A helical minibinder against a HicB family protein

The starting design is a 70-residue minibinder that lays two helices across a strand region and an acidic helix of its target, a predicted nuclease of the RNase H fold, HicB family, from Succinivibrio dextrinosolvens. All structures and binding effects described here are computed, not measured.

Target sequence: MEKDNLLKYKNYIGSIEYNLKDKVLFGKFLFIDDLISYEGETLGDLEGNFKEAVDDYLQTCAEFGKKPQKSYRGSFNIRTTPLIHHRLSYYAKAKGVSLNRLITDIFNSYIENNQKNI

Starting design: GRIRIKDMTKKELRKEIRKVRRAIKRLRRSGKLRSGEARIRLYFLKKQELELIVAIYKDGERRRVKLLNL

Modelled complex:
């Protein structure tokens, strides 16, 4: 399914979860180390409460002089050398994949190897 | 809360979270947050809020939904 069931507001991303026993919708901020949650009885309540939780988080950070953490969205800048850039581009073409795909595969390999060392 | 958190249902925990969040809002509207007493009060309210949230996630079953897989 193309569209994720995710809430988005002010560059924060939140999950949509449910508990059938408790008959509640709930969620938490995703791709962020801080644990922030919200809940609602309807999807409209959940979305409104998610936005309120974002505003509360930003206000709490300001009140305590903490720099707010932003959600990791998977897009970031890498500065590397022209040689590395050229070689990775060559290998991506040779494998028939995009440069982004090749680099993502390399990142996944590193993560998998380091999970063994934890 | 005065009830032990480990004995609370998730519904009760969510109710307590709503109470704490209302207290935080009331404190912010009071205009007193420049005082040390009010900032200490805010700190303890935010700490209580976090403890309740952690209790929901530690005591409950995790629902593994593909859309939530990180």
């Amino acid at each position: 399914m193309e569209k994720d069931n995710l809430l988005k507001y002010k560059n924060y991303i939140g999950s949509i979860e449910y508990n059938l026993k408790d008959k509640v919708l709930f969620g938490k901020f995703l791709f962020i180390d801080d644990l922030i949650s919200y809940e609602g009885e309807t999807l409209g309540d959940l979305e409104g409460n998610f936005k309120e939780a974002v505003d509360d988080y930003l206000q709490t950070c300001a009140e305590f002089g903490k720099k707010p953490q932003k959600s990791y969205r998977g897009s970031f800048n890498i500065r590397t050398t022209p040689l590395i850039h050229h070689r990775l581009s060559y290998y991506a073409k040779a494998k028939g994949v995009s440069l982004n795909r090749l680099i993502t595969d390399i990142f996944n390999s590193y993560i998998e190897n380091n999970q063994k060392n934890i | 809360g005065r009830i032990r958190i480990k004995d609370m249902t998730k519904k009760e925990l969510r109710k307590e979270i709503r109470k704490v969040r209302r207290a935080i809002k009331r404190l912010r509207r009071s205009g007193k947050l420049r005082s040390g007493e009010a900032r200490i009060r805010l700190y303890f309210l935010k700490k209580q809020e976090l403890e309740l949230i952690v209790a929901i996630y530690k005591d409950g079953e995790r629902r593994r939904v593909k859309l939530l897989n990180l």

On the binder's first helix, Arg14, Arg18, Lys25 and Arg28 form salt bridges with the target. The second helix adds another through Lys46, and rests hydrophobic side chains on target Leu35 and Phe64. Each variant is made from the best design so far, called the template.

The first variant has isoleucine in place of Leu68, a loop residue without stable target contact. The substitution is predicted to be tolerated, and the template stays. Ile68 lies against target Asp34, a charged partner that probably offers an aliphatic side chain little.

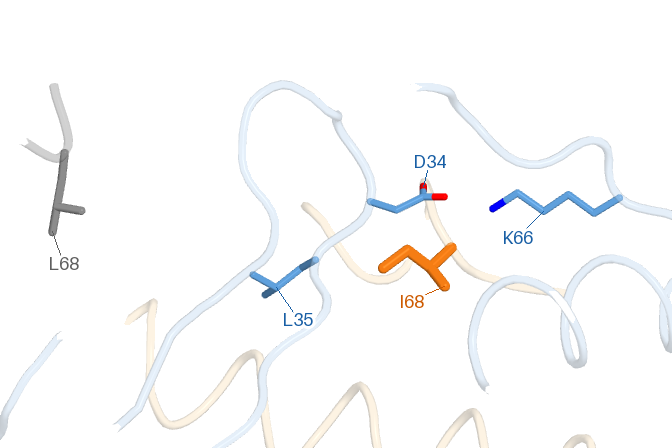
Isoleucine in place of Leu68 near target Asp34, Leu35 and Lys66, with the old side chain gray, the new one orange and target residues blue. These views use one predicted model apiece and draw its polar contacts as dashes; the text counts only contacts that most of the models share.

The next combines glutamate in place of Lys10, leucine in place of Ile24 and isoleucine in place of Arg39. Lys10 and Ile24 graze target Asp22 and Asp56 respectively, while Arg39 hydrogen-bonds to the backbone of target Glu63. Predicted binding is greatly reduced, and the set is dropped. No reliable pose emerges; repulsion between Glu10 and target Asp22 is one possible contributor.

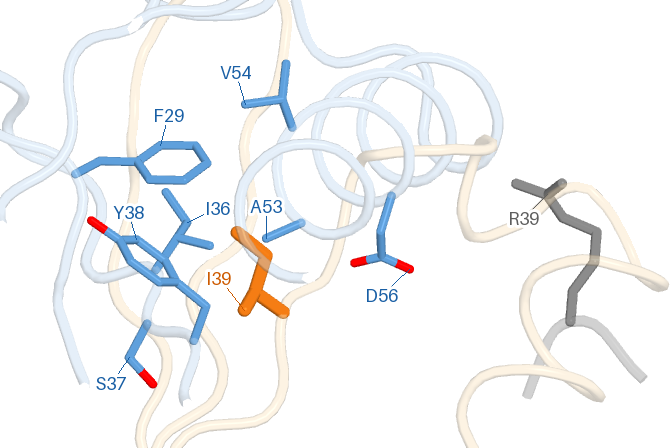
Isoleucine in place of Arg39, with target residues including Phe29, Tyr38 and Asp56.

Phenylalanine in place of Arg39, alone, alters the same second-helix contact with target Glu63. Predicted binding is essentially unchanged, and arginine is retained. The new ring meets target Phe64, so either aromatic packing offsets the lost hydrogen bond or that bond matters little.

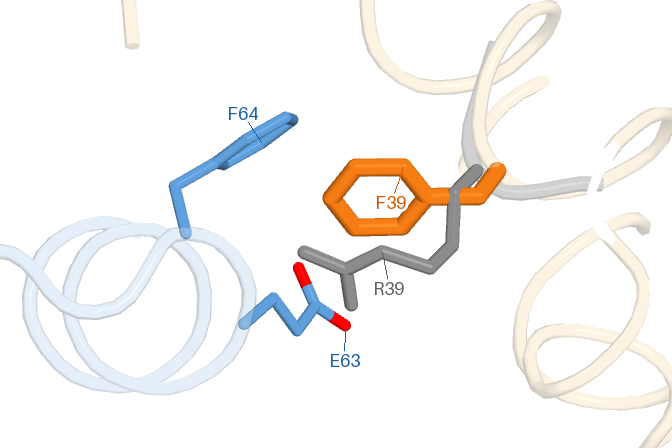
Phenylalanine in place of Arg39, beside target Glu63 and Phe64.

Glutamine in place of both Arg21 and Arg39 comes with isoleucine in place of Leu50. The arginines bond to the target backbone at Ser37 and Glu63 respectively, and Leu50 brushes target Leu35. The combination is predicted to be very damaging and is not kept. The binder cannot be placed with confidence, and no single substitution can be blamed.

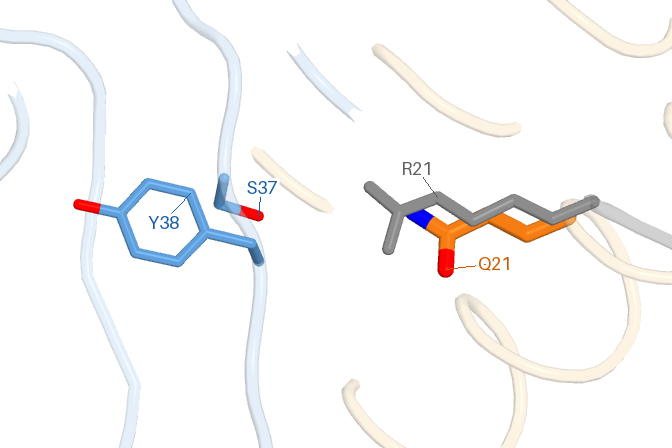
Glutamine in place of Arg21, beside target Ser37 and Tyr38.

Asparagine in place of Phe44 changes a second-helix residue with no lasting target contact. It is predicted to be harmless, though not adopted. Asn44 also makes no stable contact, which probably explains the indifference.

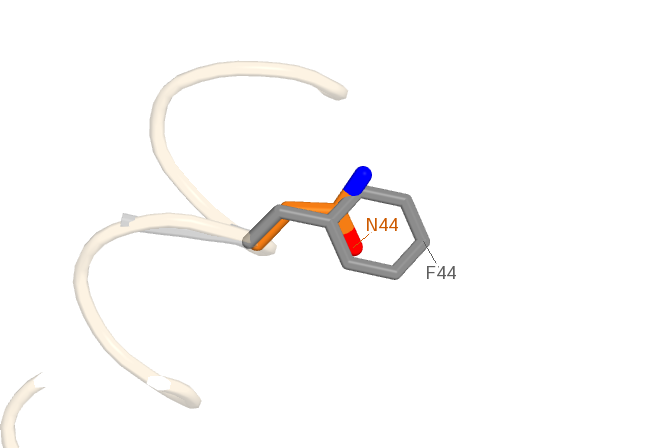
Asparagine in place of Phe44, with no target residue nearby.

Another variant carries arginine in place of Lys46, alanine in place of Tyr57 and lysine in place of Leu67. Lys46 pairs with target Asp56 and touches Thr60, binder Tyr57 rests on target Lys28 and Leu35, and Leu67 has no regular partner. Predicted binding is sharply reduced, leaving the template as it is. Lost aromatic packing may contribute, but there is no dependable pose to show it.

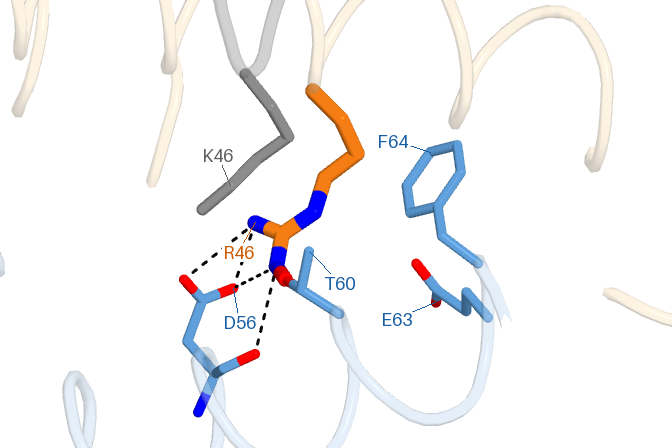
Arginine in place of Lys46, near target Asp56, Thr60, Glu63 and Phe64.

The first helix next receives serine in place of Lys10, arginine in place of Lys25 and asparagine in place of Arg28. Lys10 skims target Asp22, and Lys25 pairs with target Glu52. Arg28 bridges target Asp56 and Glu63, lies along Gln59 and hydrogen-bonds to Thr60. These substitutions are predicted to be very harmful and are discarded. The pose is unresolved, although short, neutral asparagine seems unlikely to sustain the network of Arg28.

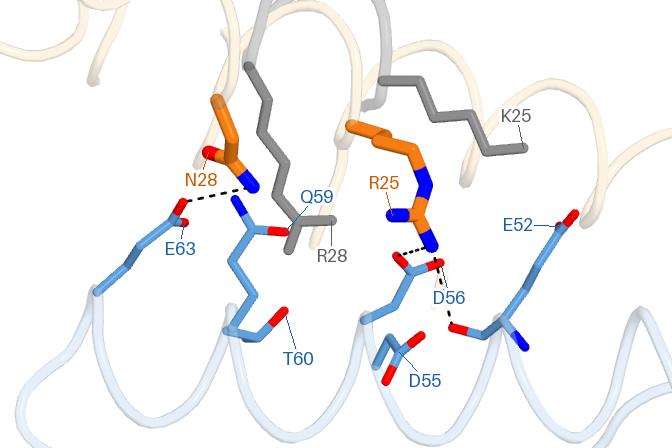
Asparagine in place of Arg28 and arginine in place of Lys25, near target Glu52, Asp56, Thr60 and Glu63.

Aspartate in place of Glu61 shortens a loop side chain that lacks a steady partner. Predicted binding is improved, and this variant becomes the template. Binder Arg14 now touches target Phe26, and binder Leu68 reaches target Tyr57 and Thr60. Asp61 itself remains unengaged, so the benefit may be indirect, through the loop's conformation.

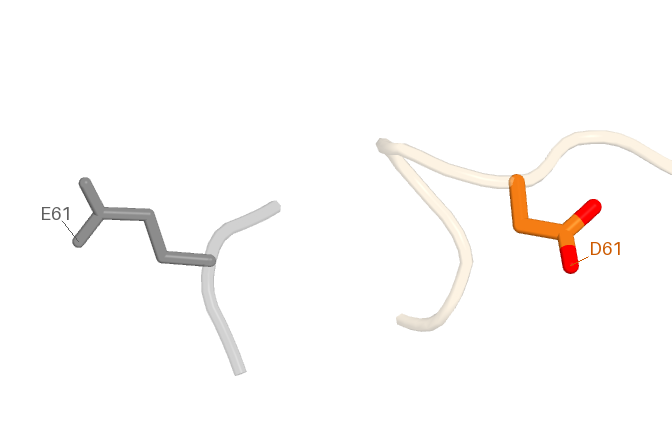
Aspartate in place of Glu61, with no target residue nearby.

Proline in place of Arg28 is then joined by isoleucine in place of Leu33 and alanine in place of Leu68. Arg28 holds its network on the acidic helix, and Leu33 grazes target Glu63. Leu68 now sits against target Tyr57, Thr60, Cys61, Phe64 and Lys66, with a backbone hydrogen bond to the last. The set is predicted to be severely damaging and is rejected. No credible pose remains; lost salt bridges, a proline-distorted helix and reduced loop packing are all plausible causes.

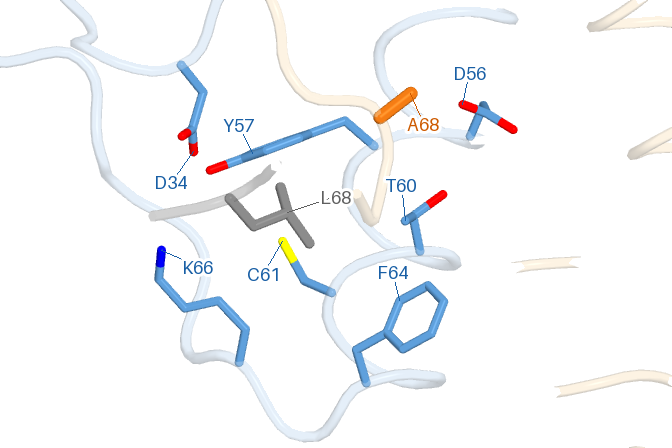
Alanine in place of Leu68, with target residues including Tyr57, Thr60, Cys61 and Phe64.

The following variant has lysine in place of Ile3, glutamine in place of Val54 and serine in place of Val65. Helical Val54 lightly touches target Leu35, and neither loop residue has a stable contact. Predicted binding is greatly improved, and all three enter the template. The pose shifts: Ser65 hydrogen-bonds to target Asp34, Asp61 pairs with target Lys28 and meets Leu35, and Arg14 regains a salt bridge to target Asp22. Binder Arg14, Tyr57 and Leu68 lose packing against target Phe26, Ser37 and Tyr57 respectively. Of the three new residues only Ser65 gains a contact, which suggests a role without isolating it.

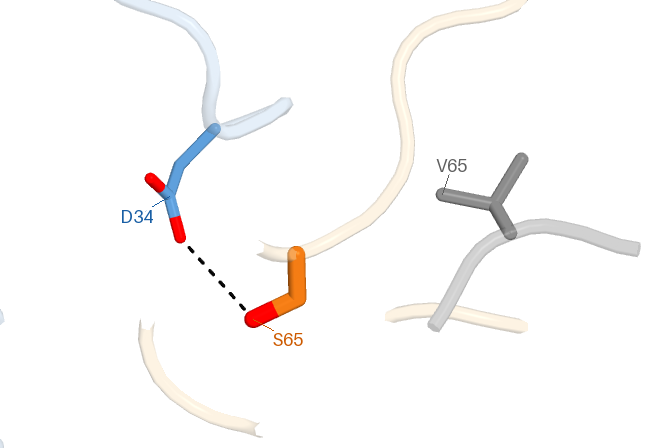
Serine in place of Val65, beside target Asp34.

Tyrosine in place of Arg28, isoleucine in place of Arg39 and arginine in place of Lys46 all alter contacts with the target helix, around Asp56, Thr60 and Glu63. Together they are predicted to be highly harmful, and none is carried forward. With the pose uncertain, disrupted charge pairing is only a tentative explanation.

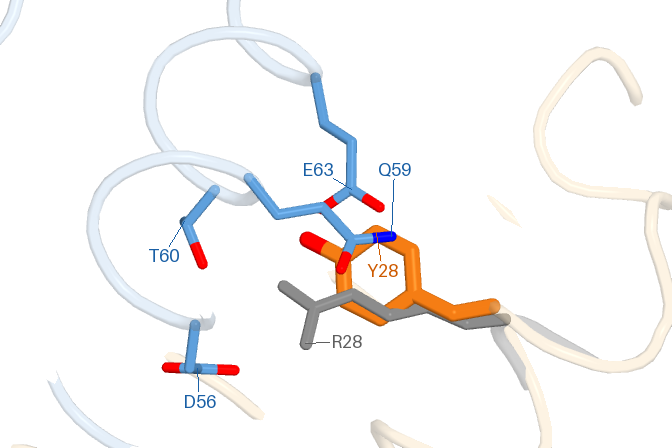
Tyrosine in place of Arg28, with target Asp56, Gln59, Thr60 and Glu63.

Glutamate in place of Asp61 restores the original residue at a position now touching target Lys28 and Leu35. Predicted binding is much reduced, so aspartate stays. Glu61 holds neither contact, and binder Arg63 loses its hydrogen bonds to the target backbone at Phe29 and Ile32, along with its packing against Asp33. Since the charge is the same, the extra methylene probably fits this loop arrangement poorly.

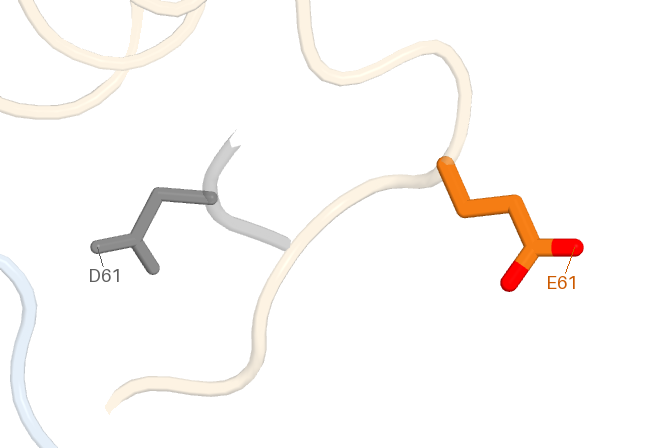
Glutamate in place of Asp61, with no target residue nearby.

Tyrosine in place of Lys46 changes a residue that pairs with target Asp56 and leans on Thr60. This is predicted to be strongly damaging, and lysine is retained. Tyr46 touches and hydrogen-bonds to target Thr60, and binder Arg21 gains a bond to target Ser37, but the salt bridge is gone. Binder Leu42 and Asp61 also lose packing against target Glu63 and Leu35 respectively. A positive charge here appears to be worth more than the new bonds, even though binder Glu49 no longer crowds the like charge of target Asp56.

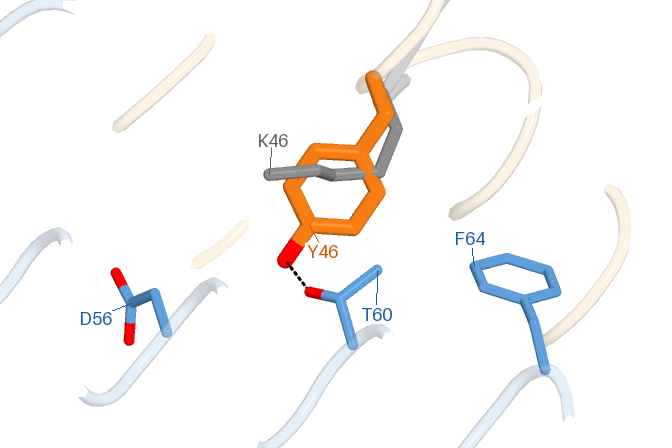
Tyrosine in place of Lys46, near target Asp56, Thr60 and Phe64.

On the first helix, histidine in place of Lys11 accompanies lysine in place of Arg14 and tyrosine in place of Arg18. Lys11 scarcely reaches target Asp22, Arg14 bridges target Asp22 and Glu39 while covering Val24, and Arg18 also pairs with Glu39. Predicted binding is heavily reduced, and the template stands. No trustworthy pose is found, perhaps because both arginine partners of Glu39 are removed at once.

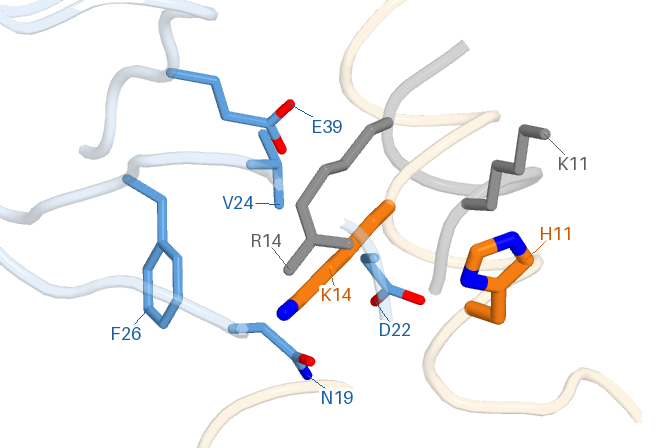
Lysine in place of Arg14 and histidine in place of Lys11, near target Asp22, Val24 and Glu39.

Glutamate in place of Lys32 reverses the charge of a loop residue with no persistent target contact. Predicted binding is about the same, and the substitution is not taken up. Glu32 likewise finds no partner, suggesting that this position lies outside the interface.

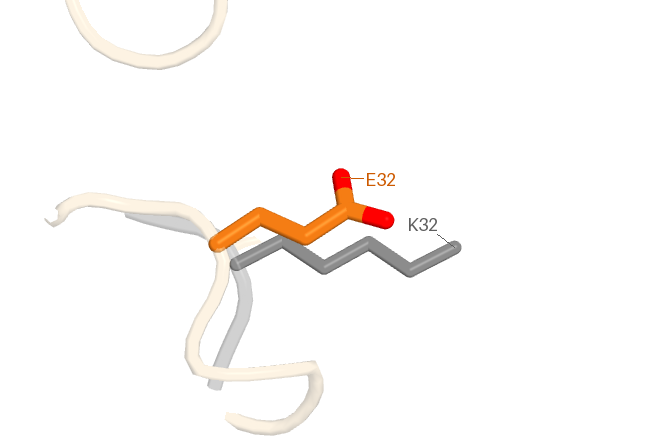
Glutamate in place of Lys32, with no target residue nearby.

In the C-terminal loop, glutamate in place of Asp61 is combined with valine in place of Ser65 and proline in place of Lys66. Asp61 engages target Lys28 and Leu35, and Ser65 bonds to target Asp34. Binder Lys66 pairs with target Asp33 and makes a backbone hydrogen bond to Asp34. The variant is predicted to be very harmful and is set aside. Glu61 disengages, while Val65 and Pro66 merely rest against that acidic stretch. Binder Arg39 and Arg63 lose bonds to the target backbone. These polar losses probably outweigh new contacts from binder Leu50 to target Leu35 and from binder Tyr57 to the backbone of target Gly27.

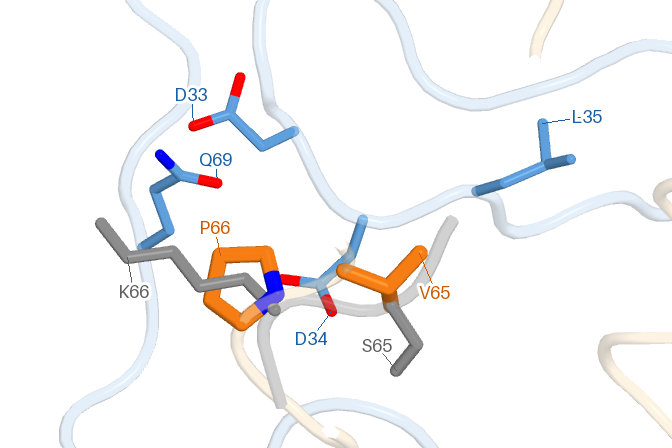
Proline in place of Lys66 and valine in place of Ser65, near target Asp33, Asp34, Leu35 and Gln69.

The best design carries Lys3, Gln54, Asp61 and Ser65. Its interface is modelled with confidence, and its predicted binding is greatly improved over the start.

Final design: GRKRIKDMTKKELRKEIRKVRRAIKRLRRSGKLRSGEARIRLYFLKKQELELIQAIYKDGDRRRSKLLNL

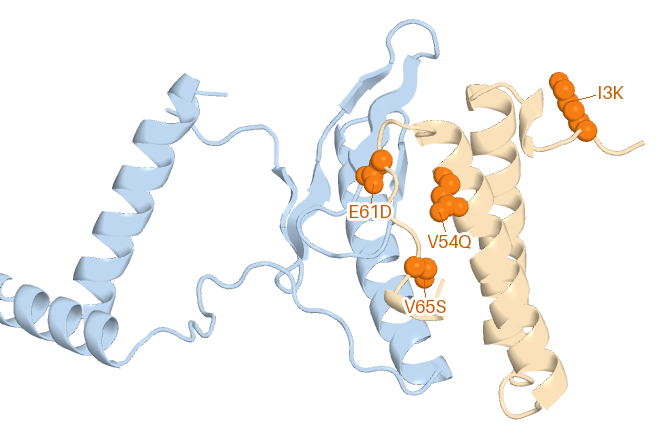
The final complex, with the target pale blue, the binder pale orange and side chains that differ from the start as orange spheres.

Against this target, the predictions favor basic side chains facing the acidic surface: binder Arg14 and Arg18 at target Glu39, Lys25 at Glu52, and Arg28 and Lys46 around Asp56. Of these, only Lys46 is tested alone. Hydrophobic residues complete the helical interface, with binder Leu42 and Tyr43 on target Phe64, Ile53 on Leu35, and Tyr57 on Phe26 and Lys28.

They also favor a largely polar loop along target residues 28 to 35, with a short acid at binder position 61 and hydrogen bonds from Arg63, Ser65 and the backbone of Arg64, Lys66 and Leu67. Leu67 additionally covers target Tyr57, Thr60 and Cys61. Binder positions 32, 39 and 44 accept the single substitutions tried. The predictions disfavor glutamate at 61, tyrosine at 46, and combined substitutions that strip away the helices' salt bridges or the loop's hydrogen bonds.